The target was an RNA-binding protein from Eubacteriales.

Target sequence: MKNHIMTLNNDCFTLIKNGMKTIEMRLYDEKRKTVLKGDYITFINNGNCKNHLKVKVLEIYKYKNFNDLYKKFNKIKLGYSYDDFAAPDDMEQYYSKEDIKRYGVVGIEIKVVNE

Starting nanobody (VHH), numbered sequentially along the chain: EVQLLESGGGLVQAGDSLRLSCAASGRTFSIKAMGWFRQAPGKEREFVAAIILRNGRTYYADSVKGRFTISRDNAKNTVYLQMNSLKPEDTAIYYCAASRDIDPLDLDHQVGYDYWGQGTQVTVSS

A model of the two together, with the target as the first chain:
């Protein structure tokens, strides 16, 4: 069981901490390929570096693109509020279309753990 | 196994420019991204800029956008930080860092980086 270090913006950090967001979305790049079911992730809050959050990886879901990923999950689990419009293109603020095509995408299902 | 060597720091006047260099050597094949951080006395180390080595995509802290430019020379395993319109608030030790990660969500914080240089001082007088 490995513990992976990743960072989040404050909004996503809070939603994971509260149990609302249960699917973390990333490119399926070389680092994410090492994240396996049963592993842990320690998230660091970019907005406040002293805030850490440990989660257990429950499942790994791989897709060609975010459009396919968004079709499979309730938008609340992805980090949207009930009155948001959940657009897969929102992920292009982080990832270029070229990199999405090159790597594909991953939904990492997570559960907060207490230490 | 990966060594990072910064150069180009110094003392300059407000409004001046400086160019920092960072040369990577050793087992560099695994490095996917490089970046710059800075630390002023009594403050936390803060993100300045990052570049993805394969495609050249860049990311900047808001405080330096429009004034600083990160660039790369992959043939020399070197990245640069061009710092224009320098302010006294830019005074800090500047650190080069390298990462095996390509995800920008991980690269704006020091924990996303695996290798660090020893730092170069930049002092901007008013």
């Amino acid at each position: 069981m490995k513990n992976h270090i990743m960072t989040l913006n404050n909004d996503c950090f809070t939603l994971i901490k509260n149990g609302m967001k249960t699917i973390e979305m990333r490119l399926y790049d070389e680092k994410r390929k090492t994240v396996l079911k049963g592993d842990y992730i320690t998230f660091i809050n970019n907005g406040n570096c002293k805030n850490h959050l440990k989660v257990k990886v429950l499942e790994i879901y791989k897709y060609k693109n975010f459009n396919d990923l968004y079709k499979k999950f309730n938008k609340i689990k992805l980090g949207y509020s009930y009155d948001d419009f959940a657009a897969p293109d929102d992920m292009e603020q982080y990832y270029s279309k070229e990199d999405i095509k090159r790597y594909g995408v991953v939904g990492i299902e997570i559960k907060v753990v207490n230490e | 196994e990966v060594q990072l060597l910064e150069s180009g720091g110094g003392l300059v006047q407000a409004g001046d420019s400086l160019r920092l260099s960072c040369a990577a050597s050793g087992r560099t094949f695994s490095i996917k991204a490089m970046g710059w951080f800075r630390q002023a006395p009594g403050k936390e180390r803060e993100f300045v800029a990052a570049i993805i080595l394969r495609n050249g995509r860049t990311y900047y802290a808001d405080s330096v956008k429009g004034r600083f430019t990160i660039s790369r020379d992959n043939a020399k395993n070197t990245v640069y930080l061009q710092m224009n319109s320098l302010k006294p608030e830019d005074t800090a030790i500047y650190y080069c860092a390298a990462s095996r990660d390509i995800d920008p969500l991980d690269l704006d914080h020091q924990v996303g980086y695996d290798y660090w240089g020893q730092g170069t001082q930049v002092t901007v007088s008013s």

Nothing here was measured experimentally: all structures and binding effects are computational predictions.

## Round 1: R54->K and D103->E

Under R54->K in CDR2 and D103->E in CDR3, the predicted interface became much weaker. In the starting design, which was the first template, binder R54 formed salt bridges with target E98 and D99, while binder D103 paired with target R26 and R32 and hydrogen-bonded to Y95. Both replacements preserved charge, yet the variant could not be placed reliably on the target. This round could not separate their effects.

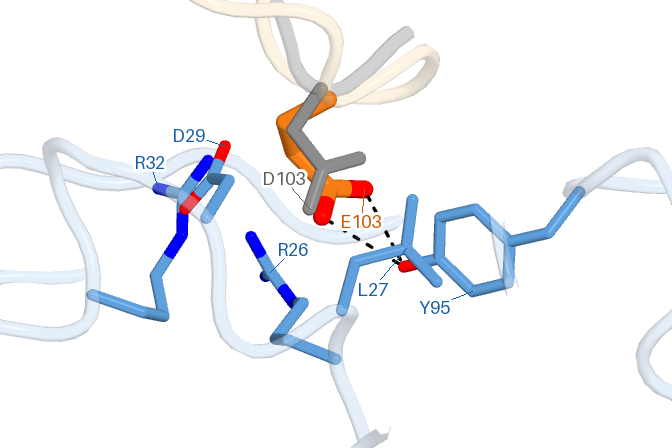
D103->E with target R26, L27, D29, R32 and Y95; the old side chain is gray, the new one orange and the target's residues blue. The close-ups each come from a single predicted structure, whose polar contacts are dashed; the text follows the consensus of the predictions, so the two can differ.

## Round 2: D103->E

In silico, D103->E alone lowered affinity sharply. Glutamate kept the salt bridge to target R26 and the hydrogen bond to Y95, but lost the salt bridge to R32. New hydrogen bonds from binder L105 and D106 did not compensate. Aspartate is one methylene shorter, and its length apparently suited reaching both arginines at once.

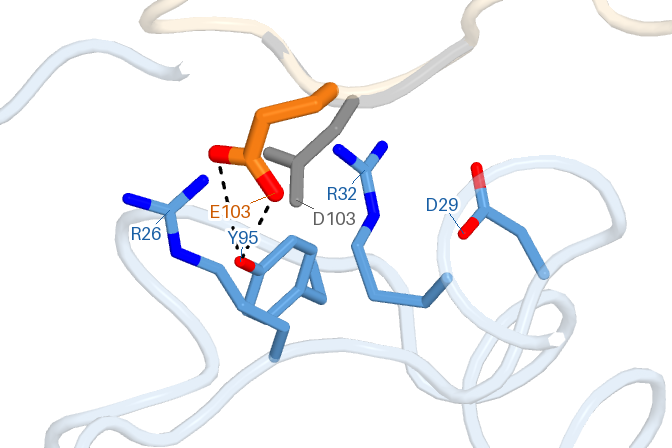
D103->E beside target R26, D29, R32 and Y95.

## Round 3: D103->G

D103->G probably left the binder holding the target far less tightly, and no dependable binding mode emerged. Glycine has no carboxylate for the two target arginines and no side chain to rest against Y95. Together with round 2, this suggested that the site needed both the charge and the reach of aspartate.

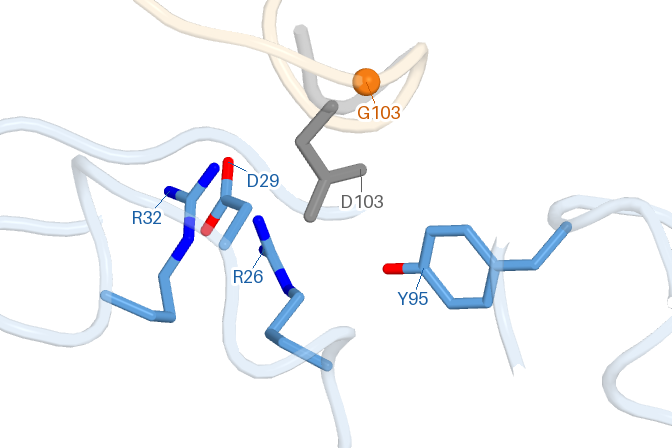
D103->G laid onto the template's pose, with target R26, D29, R32 and Y95.

## Round 4: L105->K

With L105->K engineered into CDR3, the target was predicted to find the binder a tighter partner. Leucine had packed against target R26 and Y94 and made a backbone hydrogen bond to T7. Lysine kept all of this, adding a salt bridge to E24 and a hydrogen bond to the M25 backbone, both on a target strand. Its hydrocarbon stem could stand in for leucine while its amine reached polar partners, which seemingly outweighed the nearby positive charge of R26. This variant became the template.

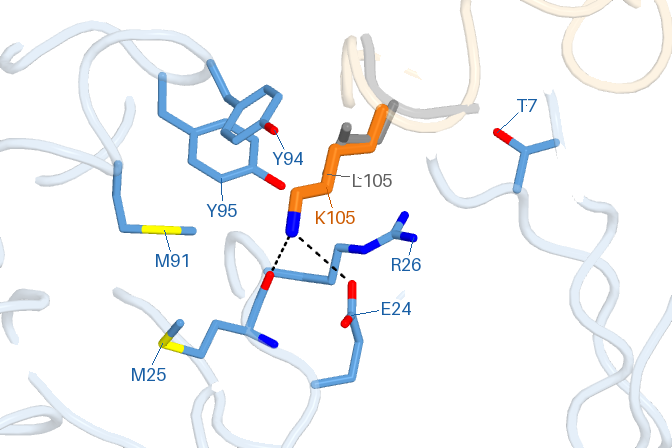
L105->K among target T7, E24, M25, R26, M91, Y94 and Y95.

## Round 5: R54->K and P104->A

R54->K with P104->A appeared detrimental to predicted binding. Lysine lost arginine's salt bridge to target E98 and its packing on R102, yet stayed near R102's like charge. In CDR3, proline had touched target Y94 and Y95, whereas alanine reached only Y94. Either loss could have mattered, and the template stayed as it was.

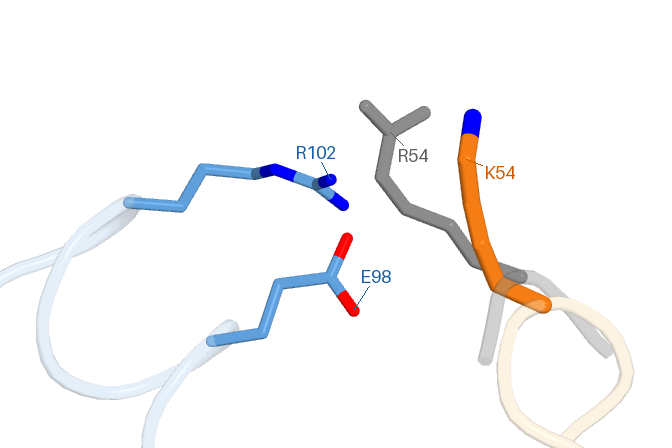
R54->K next to target E98 and R102.

## Round 6: R54->H and I102->F

The binder was changed by R54->H and I102->F, and what followed in the model was enhanced binding. Histidine gave up the salt bridge to target E98, but hydrogen-bonded to and packed against D99. Being mostly neutral, it also avoided the like-charge pairing with target R102. In CDR3, the larger phenylalanine kept isoleucine's contacts with target D29 and Y103 and extended to L27. Both changes were plausible contributors, and they entered the template together.

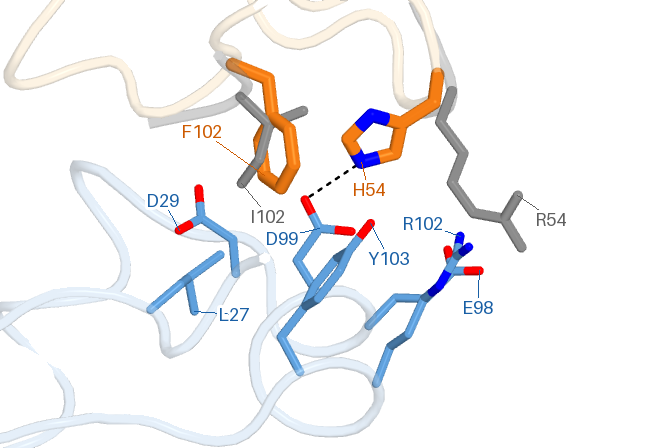
I102->F and R54->H with target L27, D29, E98, D99, R102 and Y103.

## Round 7: R57->D

Under R57->D in CDR2, the modelled interface became weaker. Arginine had hydrogen-bonded to the backbone of target E92 and Y95 and lain against S96. Aspartate only grazed S96, and binder P104 lost contact with target Y94. A short acid cannot donate hydrogen bonds to backbone carbonyls as arginine does, which likely explained the decline.

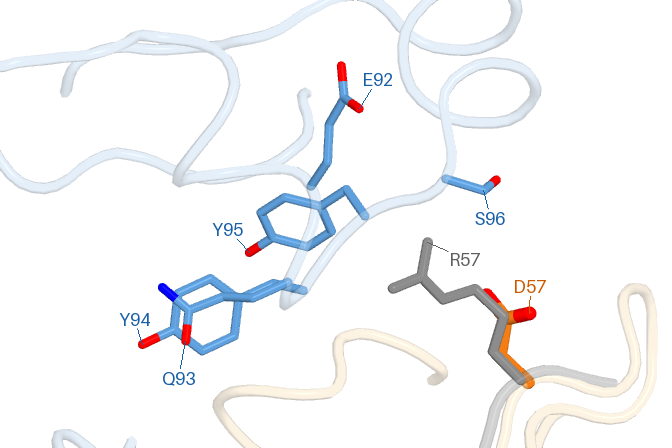
R57->D alongside target E92, Q93, Y94, Y95 and S96.

## Round 8: K105->P and D106->E

In silico, K105->P with D106->E cut affinity heavily, leaving the binder's position uncertain. In the template, binder D106 bridged to target R26, K31 and R32, touched M6 and hydrogen-bonded to the T7 backbone. Lengthening it might have upset that network, while proline removed the lysine amine that reached target E24. The pair alone could not show which mattered.

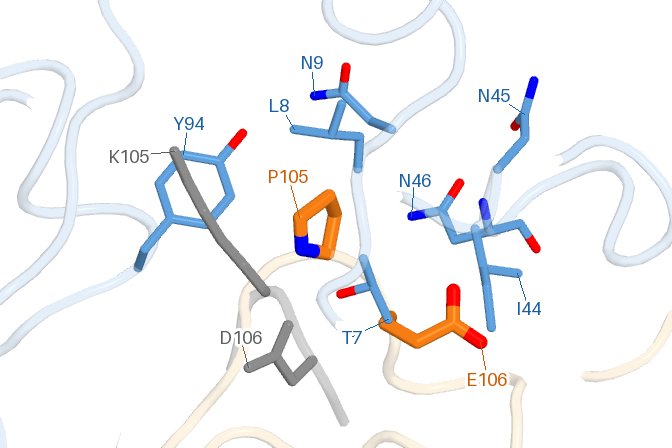
K105->P and D106->E with target T7, L8, N9, I44, N45, N46 and Y94.

## Round 9: D103->Y and K105->H

D103->Y with K105->H probably made the binder grip the target much less tightly, and no trustworthy complex was obtained. Tyrosine put a bulky neutral ring where aspartate had engaged target R26 and R32. Histidine, shorter than lysine and mostly uncharged, was an unlikely partner for target E24. The result fitted the earlier sensitivity of binder position 103, although neither replacement was tested alone.

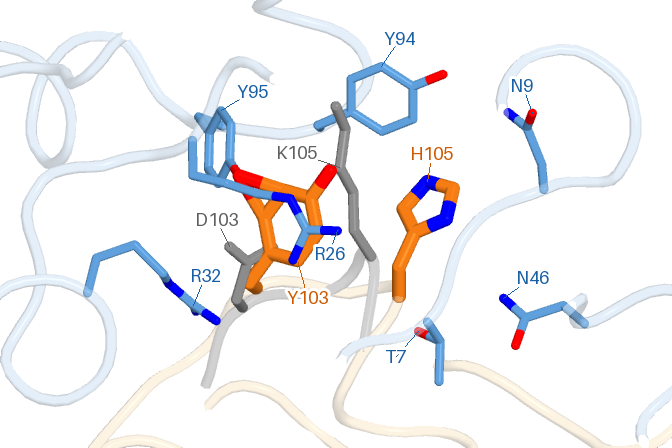
K105->H and D103->Y with target T7, N9, R26, R32, N46, Y94 and Y95.

## Round 10: K105->P

With only K105->P built in, the binder was predicted to be a far looser partner, again without a well-defined placement. Proline was therefore enough to produce a drop like that of round 8, leaving the effect of D106->E unknown. Besides lacking the amine, proline restricts the loop and has no backbone NH. That may have disrupted the backbone hydrogen bond to target T7 that leucine and lysine both made.

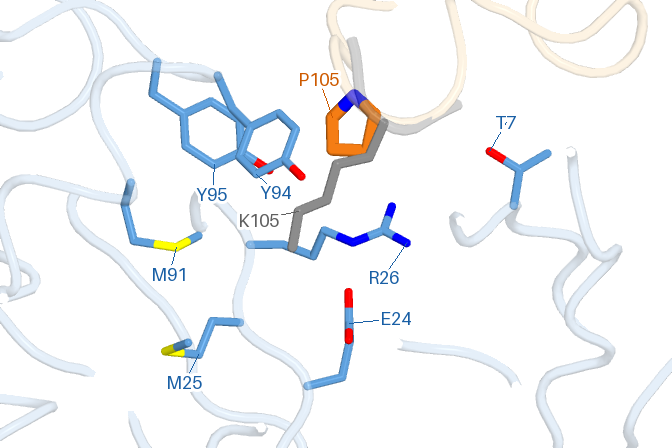
K105->P among target T7, E24, M25, R26, M91, Y94 and Y95.

## Round 11: H54->R and K105->L

H54->R with K105->L, restoring two starting residues, appeared highly detrimental to computed binding. Arginine regained target E98 but left D99 and again sat near the positive R102. Leucine lost the links to target E24 and M25, and binder R57, D106 and H109 also shed contacts. This agreed with round 4 on the value of lysine, but did not isolate histidine's contribution.

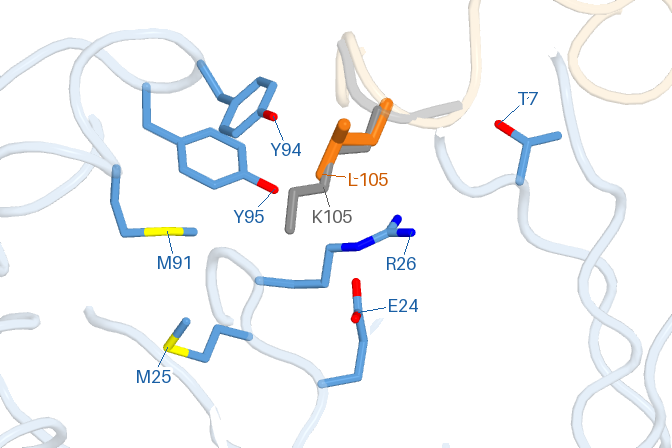
K105->L with target T7, E24, M25, R26, M91, Y94 and Y95.

## Round 12: P104->D

The binder was changed by P104->D, and the predicted consequence was severe impairment, with no convincing bound arrangement. Proline had rested against target Y94 and Y95. Aspartate offered those rings a charged group in place of a nonpolar surface, and may also have loosened the loop between binder D103 and K105.

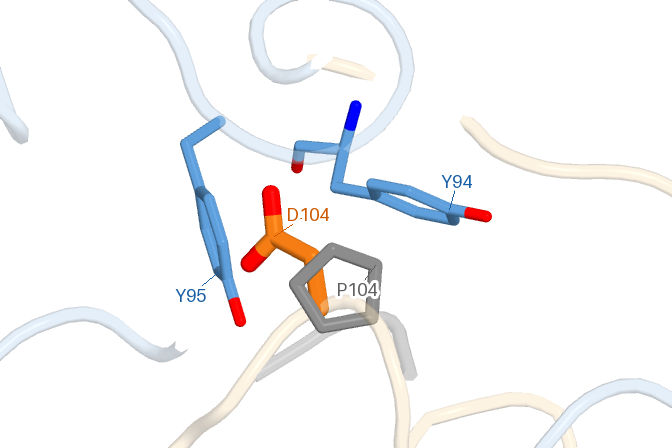
P104->D beside target Y94 and Y95.

## Round 13: D108->F

Under D108->F in CDR3, the predicted interface became stronger. Aspartate had touched and hydrogen-bonded to target N46. Phenylalanine gave that up and packed against target Y94, while binder K105 gained contact with Y95. Covering more of the tyrosine pair was apparently worth more than the polar contact. The replacement was carried into the template.

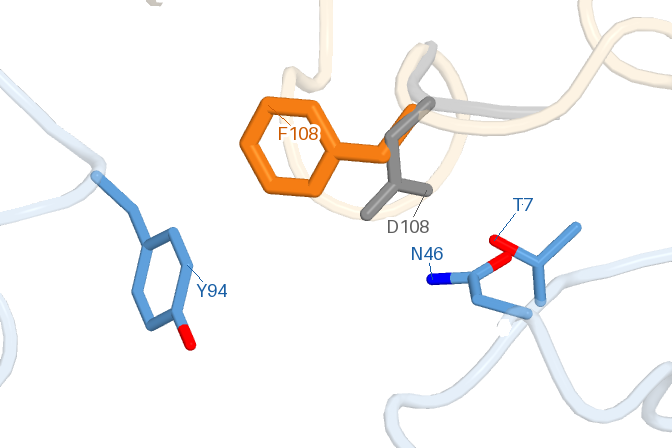
D108->F with target T7, N46 and Y94.

## Round 14: Y59->V and F102->W

In silico, Y59->V with F102->W reduced affinity. In CDR2, tyrosine had hydrogen-bonded to the backbone of target Y94, whereas valine made no lasting contact. Tryptophan retained phenylalanine's partners, also touched target D99 and hydrogen-bonded to D29. However, binder R57 and K105 both lost contacts with target Y95. The missing tyrosine or the larger ring could have been responsible, so tryptophan's own effect stayed unresolved.

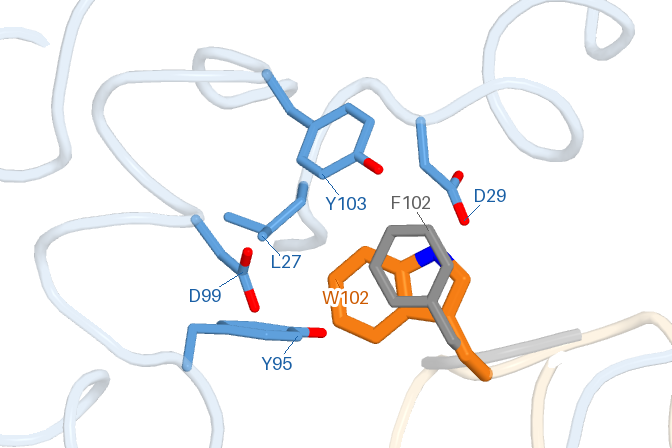
F102->W among target L27, D29, Y95, D99 and Y103.

## Round 15: N55->K and V111->W

N55->K with V111->W probably left the binder attached far less tightly. In CDR2, lysine traded asparagine's hydrogen bond to target D99 for a salt bridge to E98, and neighboring binder H54 and R57 lost contacts. In CDR3, valine had touched target I5 and I44, but tryptophan touched only I44. Both larger side chains may have fitted less well, though their shares could not be separated.

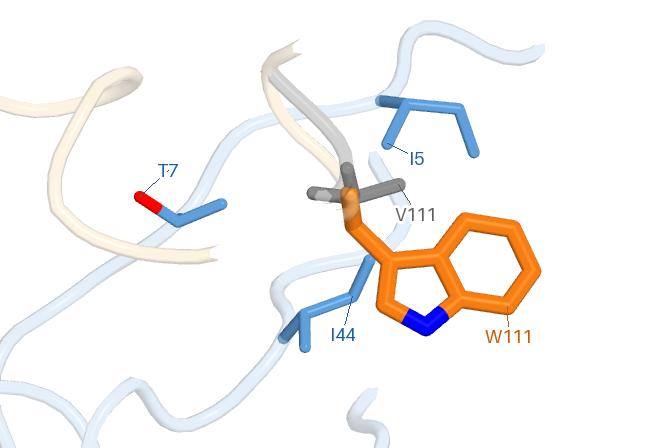
V111->W near target I5, T7 and I44.

## Round 16: P104->D

With P104->D engineered into the template that now carried F108, the target was predicted to find it a much looser partner. This time aspartate still touched target Y94 and Y95, so local contacts did not explain the drop. Farther away, binder H54 and N55 lost contacts with target D99, and binder F102 lost target D29. Proline may have helped hold CDR3 in a shape that seated the whole binder.

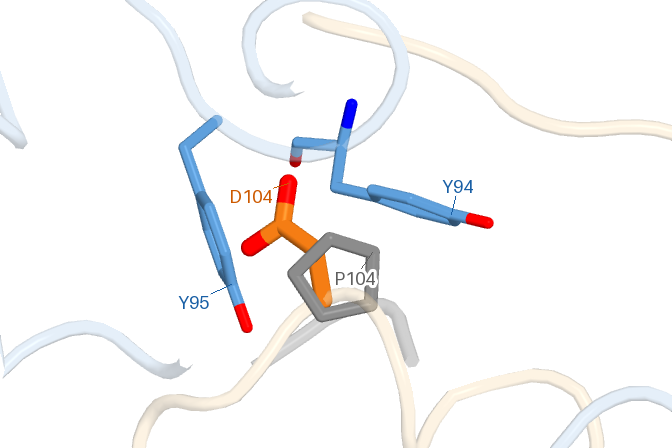
P104->D against target Y94 and Y95.

## The final design

The best design came from round 13 and carried R54->H, I102->F, L105->K and D108->F. It was predicted to bind far better than the start, with a confidently modelled interface.

Final sequence: EVQLLESGGGLVQAGDSLRLSCAASGRTFSIKAMGWFRQAPGKEREFVAAIILHNGRTYYADSVKGRFTISRDNAKNTVYLQMNSLKPEDTAIYYCAASRDFDPKDLFHQVGYDYWGQGTQVTVSS

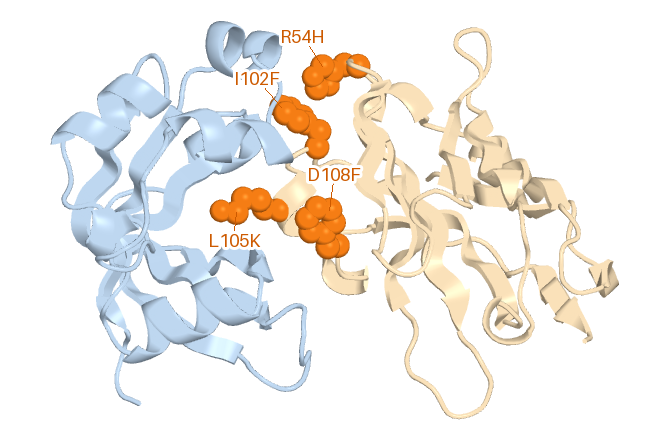
The whole final complex, with the target pale blue, the binder pale orange and the side chains that differ from the start as orange spheres.

## What the target wanted

The predictions favored a CDR3 with closely matched charges: aspartate at binder 103 for target R26 and R32, and lysine at 105 for target E24 and the M25 backbone. Binder D101 and D106 also served the target's basic patch, though neither was tested alone. Target Y94 and Y95 favored nonpolar cover from proline at binder 104 and phenylalanine at 108. Binder H109 and V111 covered the area around target I44.

In CDR2, the predictions favored arginine at 57 as a donor to the target backbone. Binder H54 and N55 engaged target D99, and Y59 reached the Y94 backbone, but these positions were changed only in pairs. Histidine at 54 and phenylalanine at CDR3 position 102 were supported only as a combination.

The clearest things to avoid, by these predictions, were lengthening or removing the acid at binder 103, aspartate at 57 or 104, and proline at 105.